Client: The target is an FGGY carbohydrate kinase N-terminal domain-containing protein from the Terrabacteria group, possibly just one domain of it: MKTRNMAAVDLGASSGRVLLVRFDGRVLSLEEMHRFPNRPVMVHGHRFWNILSLWDDTLTGLRKAHQLAGTLDSIGVDTWGVDYGLVDTKGFLLGQPFQYRDSRTDGVMEQVFARVPRDVLYARTGIQFLPINTLFQLYAHEHMQPGELAHAYRLLMIPDLLHSWLCGSFTTEQTNASTTQCWAE

The starting design is a 67-residue minibinder: SFNMGNKDPRKLIKDLREMIEKGAPIKELMLAIILIIVNMLDLPEKDREEALDEIIKAIEELKKKYG

Folding the sequences together gives this model.
Amino acid sequence: MKTRNMAAVDLGASSGRVLLVRFDGRVLSLEEMHRFPNRPVMVHGHRFWNILSLWDDTLTGLRKAHQLAGTLDSIGVDTWGVDYGLVDTKGFLLGQPFQYRDSRTDGVMEQVFARVPRDVLYARTGIQFLPINTLFQLYAHEHMQPGELAHAYRLLMIPDLLHSWLCGSFTTEQTNASTTQCWAE
Amino acid sequence: SFNMGNKDPRKLIKDLREMIEKGAPIKELMLAIILIIVNMLDLPEKDREEALDEIIKAIEELKKKYG
Repeated sequence: MKTRNMAAVDLGASSGRVLLVRFDGRVLSLEEMHRFPNRPVMVHGHRFWNILSLWDDTLTGLRKAHQLAGTLDSIGVDTWGVDYGLVDTKGFLLGQPFQYRDSRTDGVMEQVFARVPRDVLYARTGIQFLPINTLFQLYAHEHMQPGELAHAYRLLMIPDLLHSWLCGSFTTEQTNASTTQCWAE
Repeated sequence: SFNMGNKDPRKLIKDLREMIEKGAPIKELMLAIILIIVNMLDLPEKDREEALDEIIKAIEELKKKYG
């Protein structure tokens, strides 16, 4: 079996890293290519992810992995949850993603459950598979910035946002067929 | 295509049903459901209950297609 070369992008709430993962059919090995801090930025009392900085560090790690392995067969992205970016029809980011700890969601859970009781919301939908915290984020978003969601073409969770940028940033010539595993499909 | 800024849950639910019929990815369907719920919360209680009933029907259709 030929060695499979995979890059794993792992973005946590306080730090990120890019790993080169190699599997030869028997042995799985990991090498850390790049490690970097994840430092949210405060603007006018609100907390944002510095997503472009995280993207730049991700690319640094991916370039190191490509240099070492030659060809990357796939790229996987795993990040913290809940948060999202808004993109236009051309894939450009509309604003910086809010950090889930930002105060814009203060009191939102109480407001939502006052309108639809918690038990009714969960029971009537049939499964706890909806990301309820993203619901609170979106409700806060619409109330704080009315009309902003209407200007967006898509809402992408952070891993999907980064996957979409990988599809636009890496050509087929650079990454074999690995970019065809983008979540935007 | 799903209009993220449409305030009318009935139109959004119609869009969701079309997405289900066309076989949209499950992640897109789940996001559409969340957005419909966000838009129904500001409606009067009677309209919220009606929209919730319609969402539940659409979810049942989704479960039949994917489960």

How does it sit?

Consultant: Both the structures and the binding outcomes here are computed predictions, not measurements. The binder's second helix lies along a hydrophobic surface that includes target L130, L135, L138 and Y139. Its third helix meets target R115, R124 and T125, while a loop near its N-terminus reaches target E142, R154 and L155.

Client: The first round mutates the binder from R to E at position 48. Is binding diminished?

Consultant: Yes, predicted binding is greatly diminished. In the third helix, R48 rests against target R115 and hydrogen-bonds to its backbone. With glutamate, no reliable bound arrangement emerges. Glutamate cannot donate that hydrogen bond, which may explain the loss.

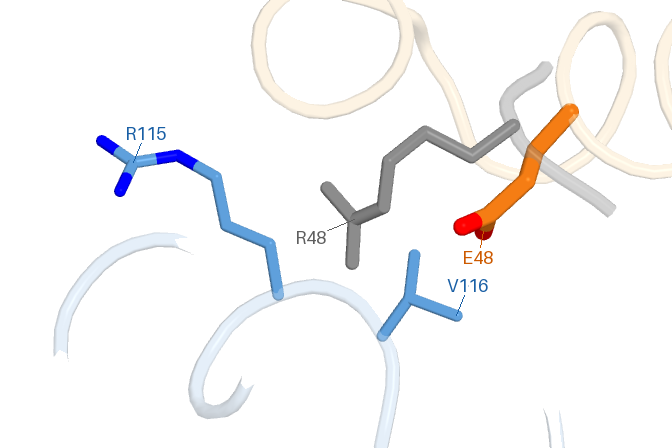
R to E at position 48, overlaid on the earlier pose near target R115 and V116, with the old side chain gray, the new one orange and target residues blue. The close-ups each come from a single predicted structure, whose polar contacts are dashed; the text goes by what most predictions agree on, which may be fewer bonds.

Client: Is K to Y at position 63 likely to harm binding?

Consultant: Yes, it is predicted to be very harmful. K63, in the binder's third helix, has no lasting contact with the target, yet the variant cannot be placed with confidence. The contacts do not explain why.

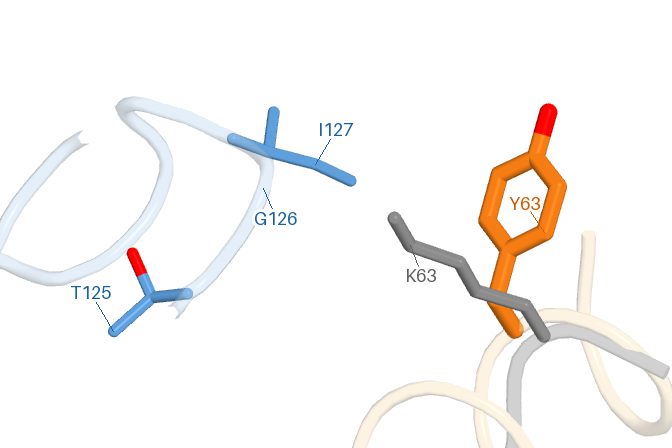
K to Y at position 63, overlaid on the earlier pose near target T125, G126 and I127.

Client: Should K to W at position 63 be considered a gain-of-binding mutation?

Consultant: No, it loses heavily in predicted binding, again with no dependable pose. Both aromatic replacements fare badly, so ring bulk or the loss of lysine's charge may matter. K63 stays.

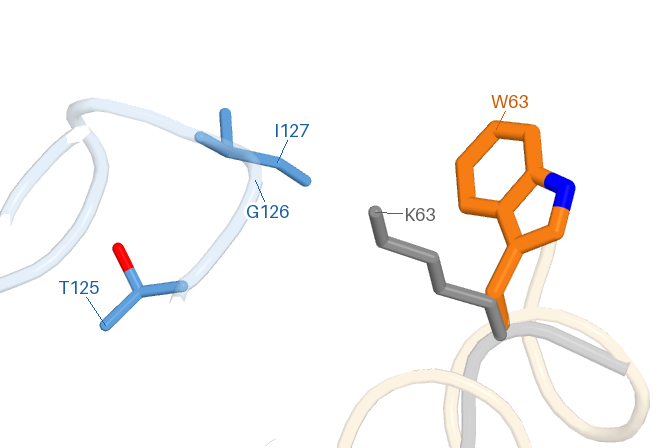
K to W at position 63, overlaid on the earlier pose near target T125, G126 and I127.

Client: Can the variant with I to E at position 56 out-bind the running best?

Consultant: Yes, it can, by a wide predicted margin, and it becomes the running best. In the third helix, I56 lies against target R124. Glutamate keeps that contact and adds a salt bridge, plausibly a better match for the positive charge. Binder E49 also gains a bridge to R124, while binder M30 and I37 pick up target L130 and T125, respectively.

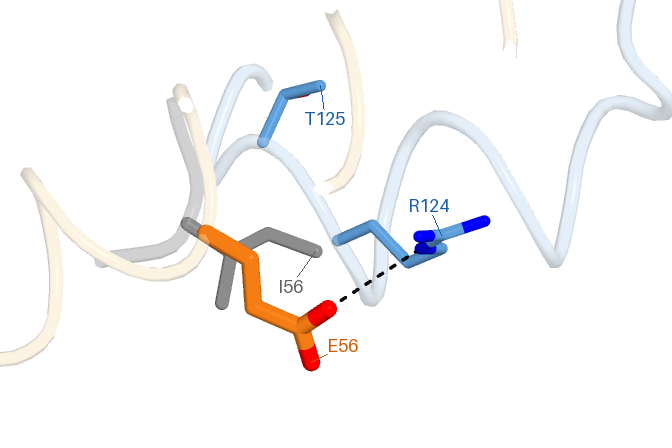
I to E at position 56, beside target R124 and T125.

Client: Rank M to Y at position 4 against the running best: which binds more strongly?

Consultant: Neither; they look equivalent in the predictions, so M4 stays. This loop methionine touches target L149, A152, R154 and L155. Tyrosine keeps R154 and L155 and trades the others for target Y153, apparently an even exchange.

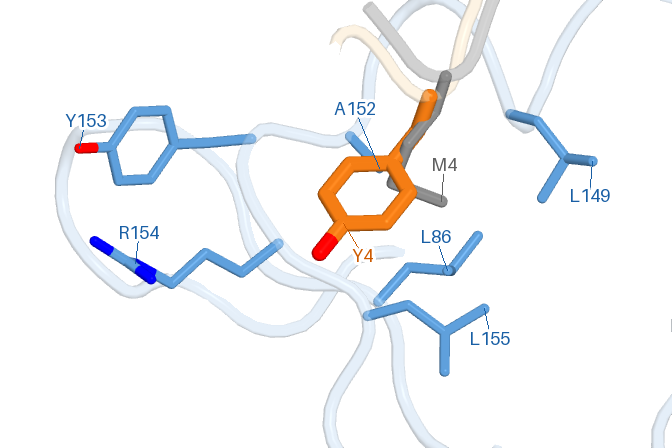
M to Y at position 4, near target L149, A152, Y153, R154 and L155.

Client: Is binding diminished with L to K at position 35?

Consultant: Yes, predicted binding is diminished. In the second helix, L35 sits against target L138. Lysine instead reaches target L149 and hydrogen-bonds to the backbone of target A152. Despite other new contacts, the binder's loop loses its hold on target R154, L155 and E142. That and the lost leucine packing probably outweigh the gains.

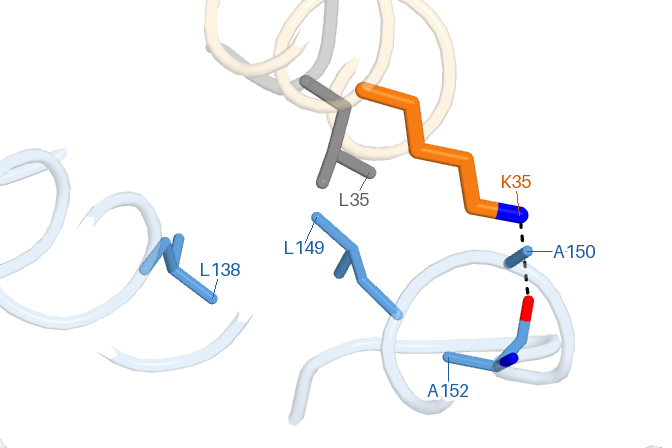
L to K at position 35, near target L138, L149 and A152.

Client: Is I to L at position 59 likely to be harmful?

Consultant: No, it is predicted to be neutral, and I59 stays. Either side chain meets target T125 from the third helix, suggesting that the position of the branch matters little here.

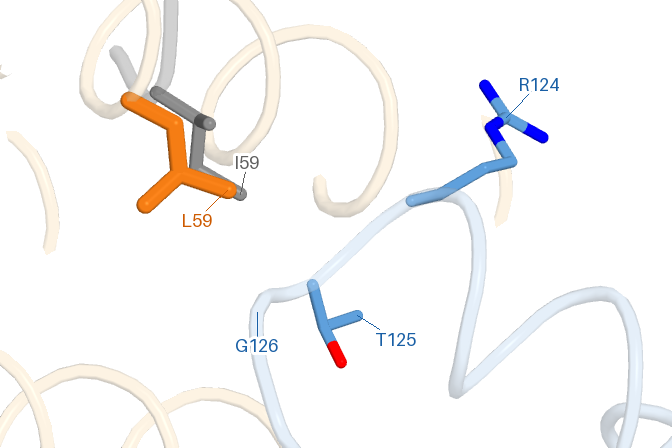
I to L at position 59, beside target R124, T125 and G126.

Client: Does I to L at position 34 count as a gain of binding?

Consultant: No, modelled binding is about the same, so I34 remains. From the second helix, isoleucine contacts target L130 and L135. Leucine adds target T134 and L138, but touching more residues brings no evident benefit.

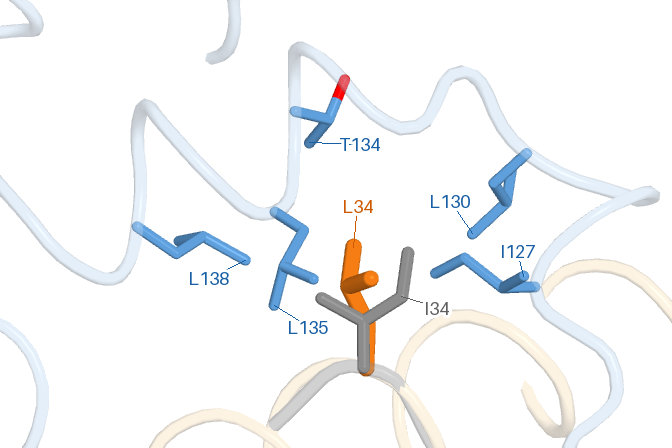
I to L at position 34, among target L130, T134, L135 and L138.

Client: Can L to E at position 52 beat the running best?

Consultant: No, its predicted binding falls far short. In the third helix, L52 nestles against target V116 and R124. Glutamate forms a salt bridge with R124 but gives up V116. Binder L41 picks up V116, yet binder E49 loses its bridge to R124 and binder D42 loses its hydrogen bond to target Y139. Another acid here may compete for the arginine while removing useful hydrophobic packing.

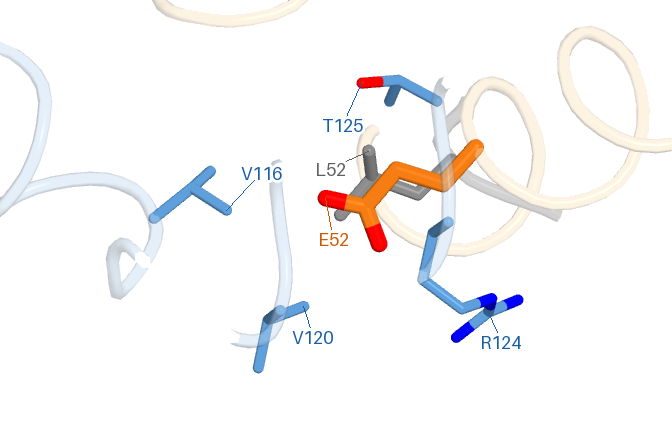
L to E at position 52, near target V116, V120 and R124.

Client: Which binds more strongly, I to F at position 37 or the running best?

Consultant: The running best is predicted to bind more strongly. I37, in the second helix, fits against target L121, T125 and L135. Phenylalanine exchanges L135 for target I127, so the ring may be too bulky to sit where isoleucine does.

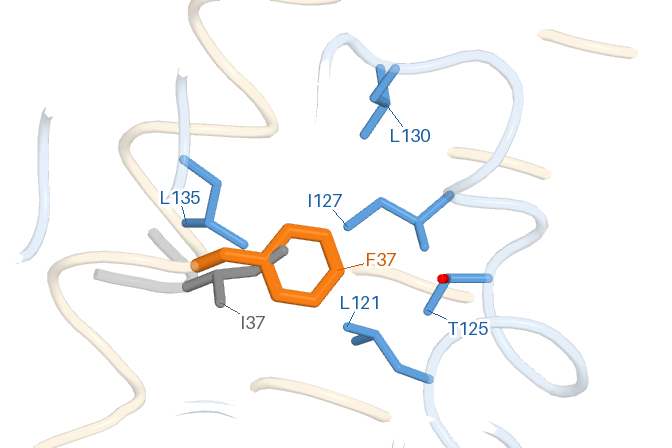
I to F at position 37, among target L121, T125, I127 and L135.

Client: Does L to P at position 29 diminish binding?

Consultant: No, computed binding is undiminished, though no better, so L29 stays. Neither residue makes steady contact with the target. Elsewhere, binder S1 gains a hydrogen bond to target R154, and binder D42 loses packing against target Y139. Proline often disrupts helices but seems tolerated this early in the second helix.

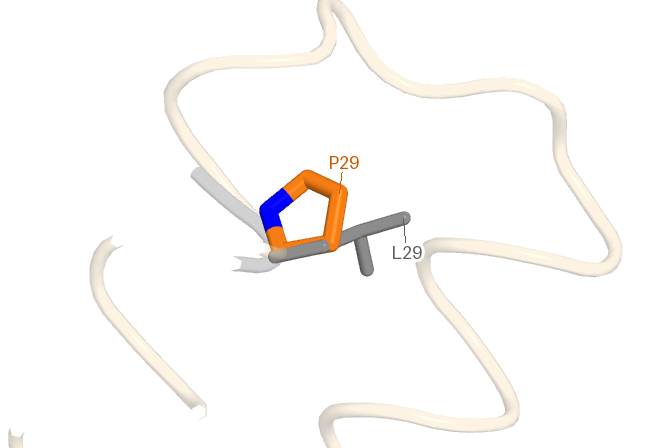
L to P at position 29, with no target residue close enough to show.

Client: Is L to E at position 41 likely to hurt?

Consultant: Yes, it is expected to hurt binding badly. From the second helix, L41 tucks against target V112, R115 and Y139, and its backbone hydrogen-bonds to R115. The variant has no convincing pose, probably because this largely nonpolar niche accommodates a charge poorly, even with arginine nearby.

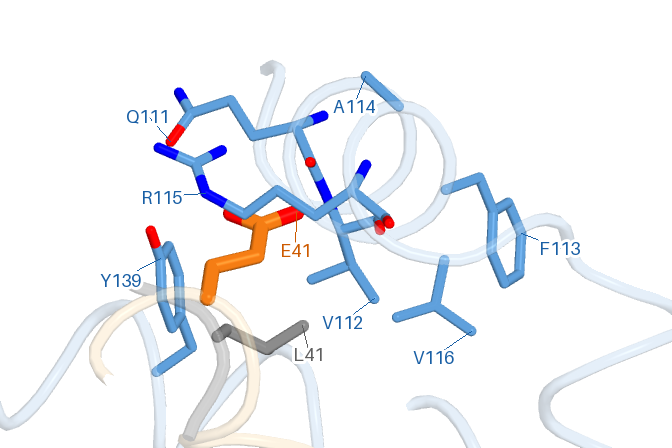
L to E at position 41, overlaid on the earlier pose near target V112, R115, V116 and Y139.

Client: Should E to L at position 49 be considered a gain-of-binding mutation?

Consultant: No, predicted binding drops sharply. E49, in the third helix, forms a salt bridge with target R124 that leucine cannot make, and the variant's placement becomes uncertain. Losing the charge may contribute, though the starting design docks without that bridge.

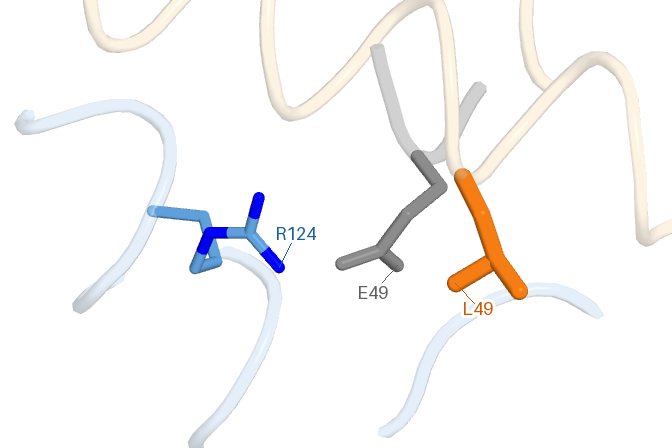
E to L at position 49, beside target R124.

Client: Can the variant with N to Y at position 39 out-bind the running best?

Consultant: Yes, it is predicted to, and it becomes the running best. N39, in the second helix, has no stable partner on the target, whereas tyrosine reaches target E142, as binder V38 now does too. In the binder's loop, G5 gains a backbone-to-backbone hydrogen bond with target A150, and K7 settles against the same residue. The ring may help seat this edge of the interface.

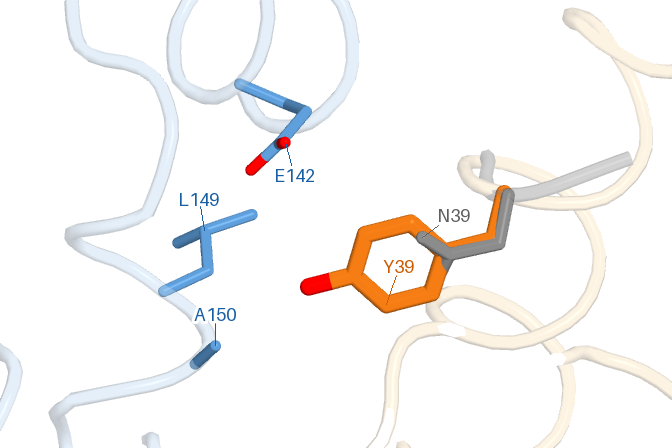
N to Y at position 39, near target E142, L149 and A150.

Client: Rank Y to K at position 39 against the running best: which is stronger?

Consultant: The running best binds more strongly in the predictions, so Y39 stays. Lysine replaces the ring's packing with a salt bridge to target E142, but binder K7 loses its own bridge there, and the loop's contacts with target A150 disappear. The new lysine may simply displace K7.

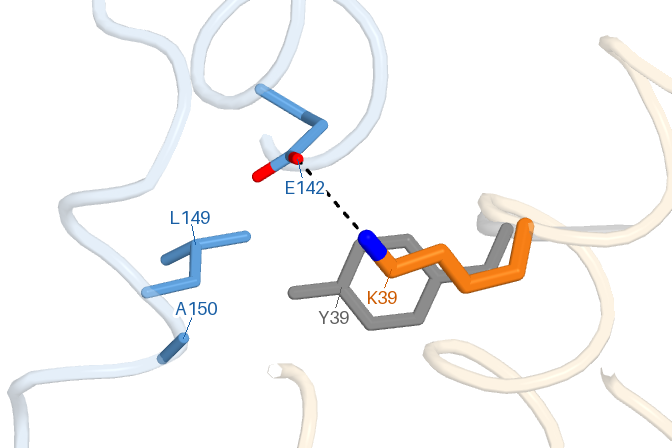
Y to K at position 39, near target E142, L149 and A150.

Client: Is binding diminished with L to I at position 31?

Consultant: No, predicted binding is enhanced, and this round's mutation is carried forward. Both residues touch target L155 from the second helix. Isoleucine's shape may fit better, but the unchanged contacts leave the gain unexplained.

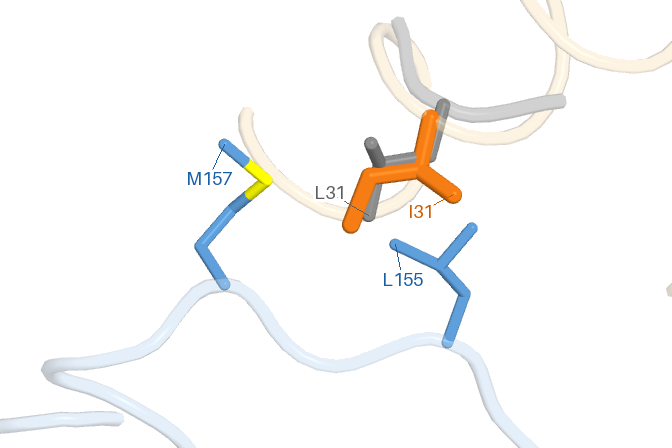
L to I at position 31, beside target L155 and M157.

Client: Is D to T at position 53 likely to be harmful?

Consultant: No, the prediction is neutral, and D53 stays. Its salt bridge from the third helix to target R124 becomes a hydrogen bond, which may suffice with binder E49 and E56 supplying negative charge.

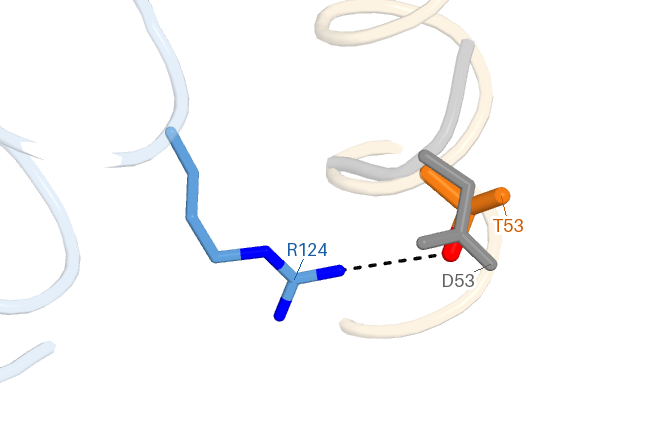
D to T at position 53, beside target R124.

Client: Which design is best overall?

Consultant: The one combining I to E at position 56, N to Y at position 39 and L to I at position 31. It has a confidently modelled interface and is predicted to bind far better than the start.

Its sequence is: SFNMGNKDPRKLIKDLREMIEKGAPIKELMIAIILIIVYMLDLPEKDREEALDEIEKAIEELKKKYG

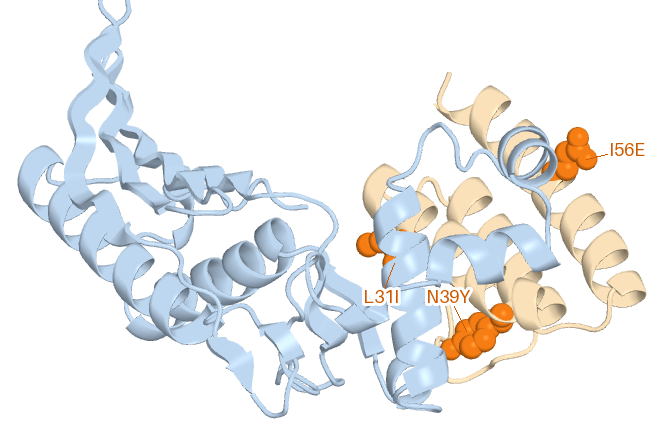
The whole final complex, with the target pale blue, the binder pale orange and side chains that differ from the start as orange spheres.

Client: What does this target want from a binder?

Consultant: The predictions favor an aliphatic face on the second helix: I31 against target L155, isoleucine or leucine at 34 against target L130 and L135, L35 against target L138, I37 against target T125 and L135, and L41 between target V112 and Y139. At the edge, they prefer tyrosine at 39 beside target E142, leaving binder K7 its salt bridge.

On the third helix, they favor glutamates at 49 and 56 around target R124, with aspartate or threonine at 53 and leucine at 52. Binder R48 supplies a hydrogen bond to the backbone of target R115, and either isoleucine or leucine at 59 suits target T125.

They disfavor acids at binder positions 41, 48 and 52, lysine at 35 or 39, leucine at 49, and the aromatic rings tried at 37 and 63. A new salt bridge appears most useful when it preserves the packing and charge pairs already in place.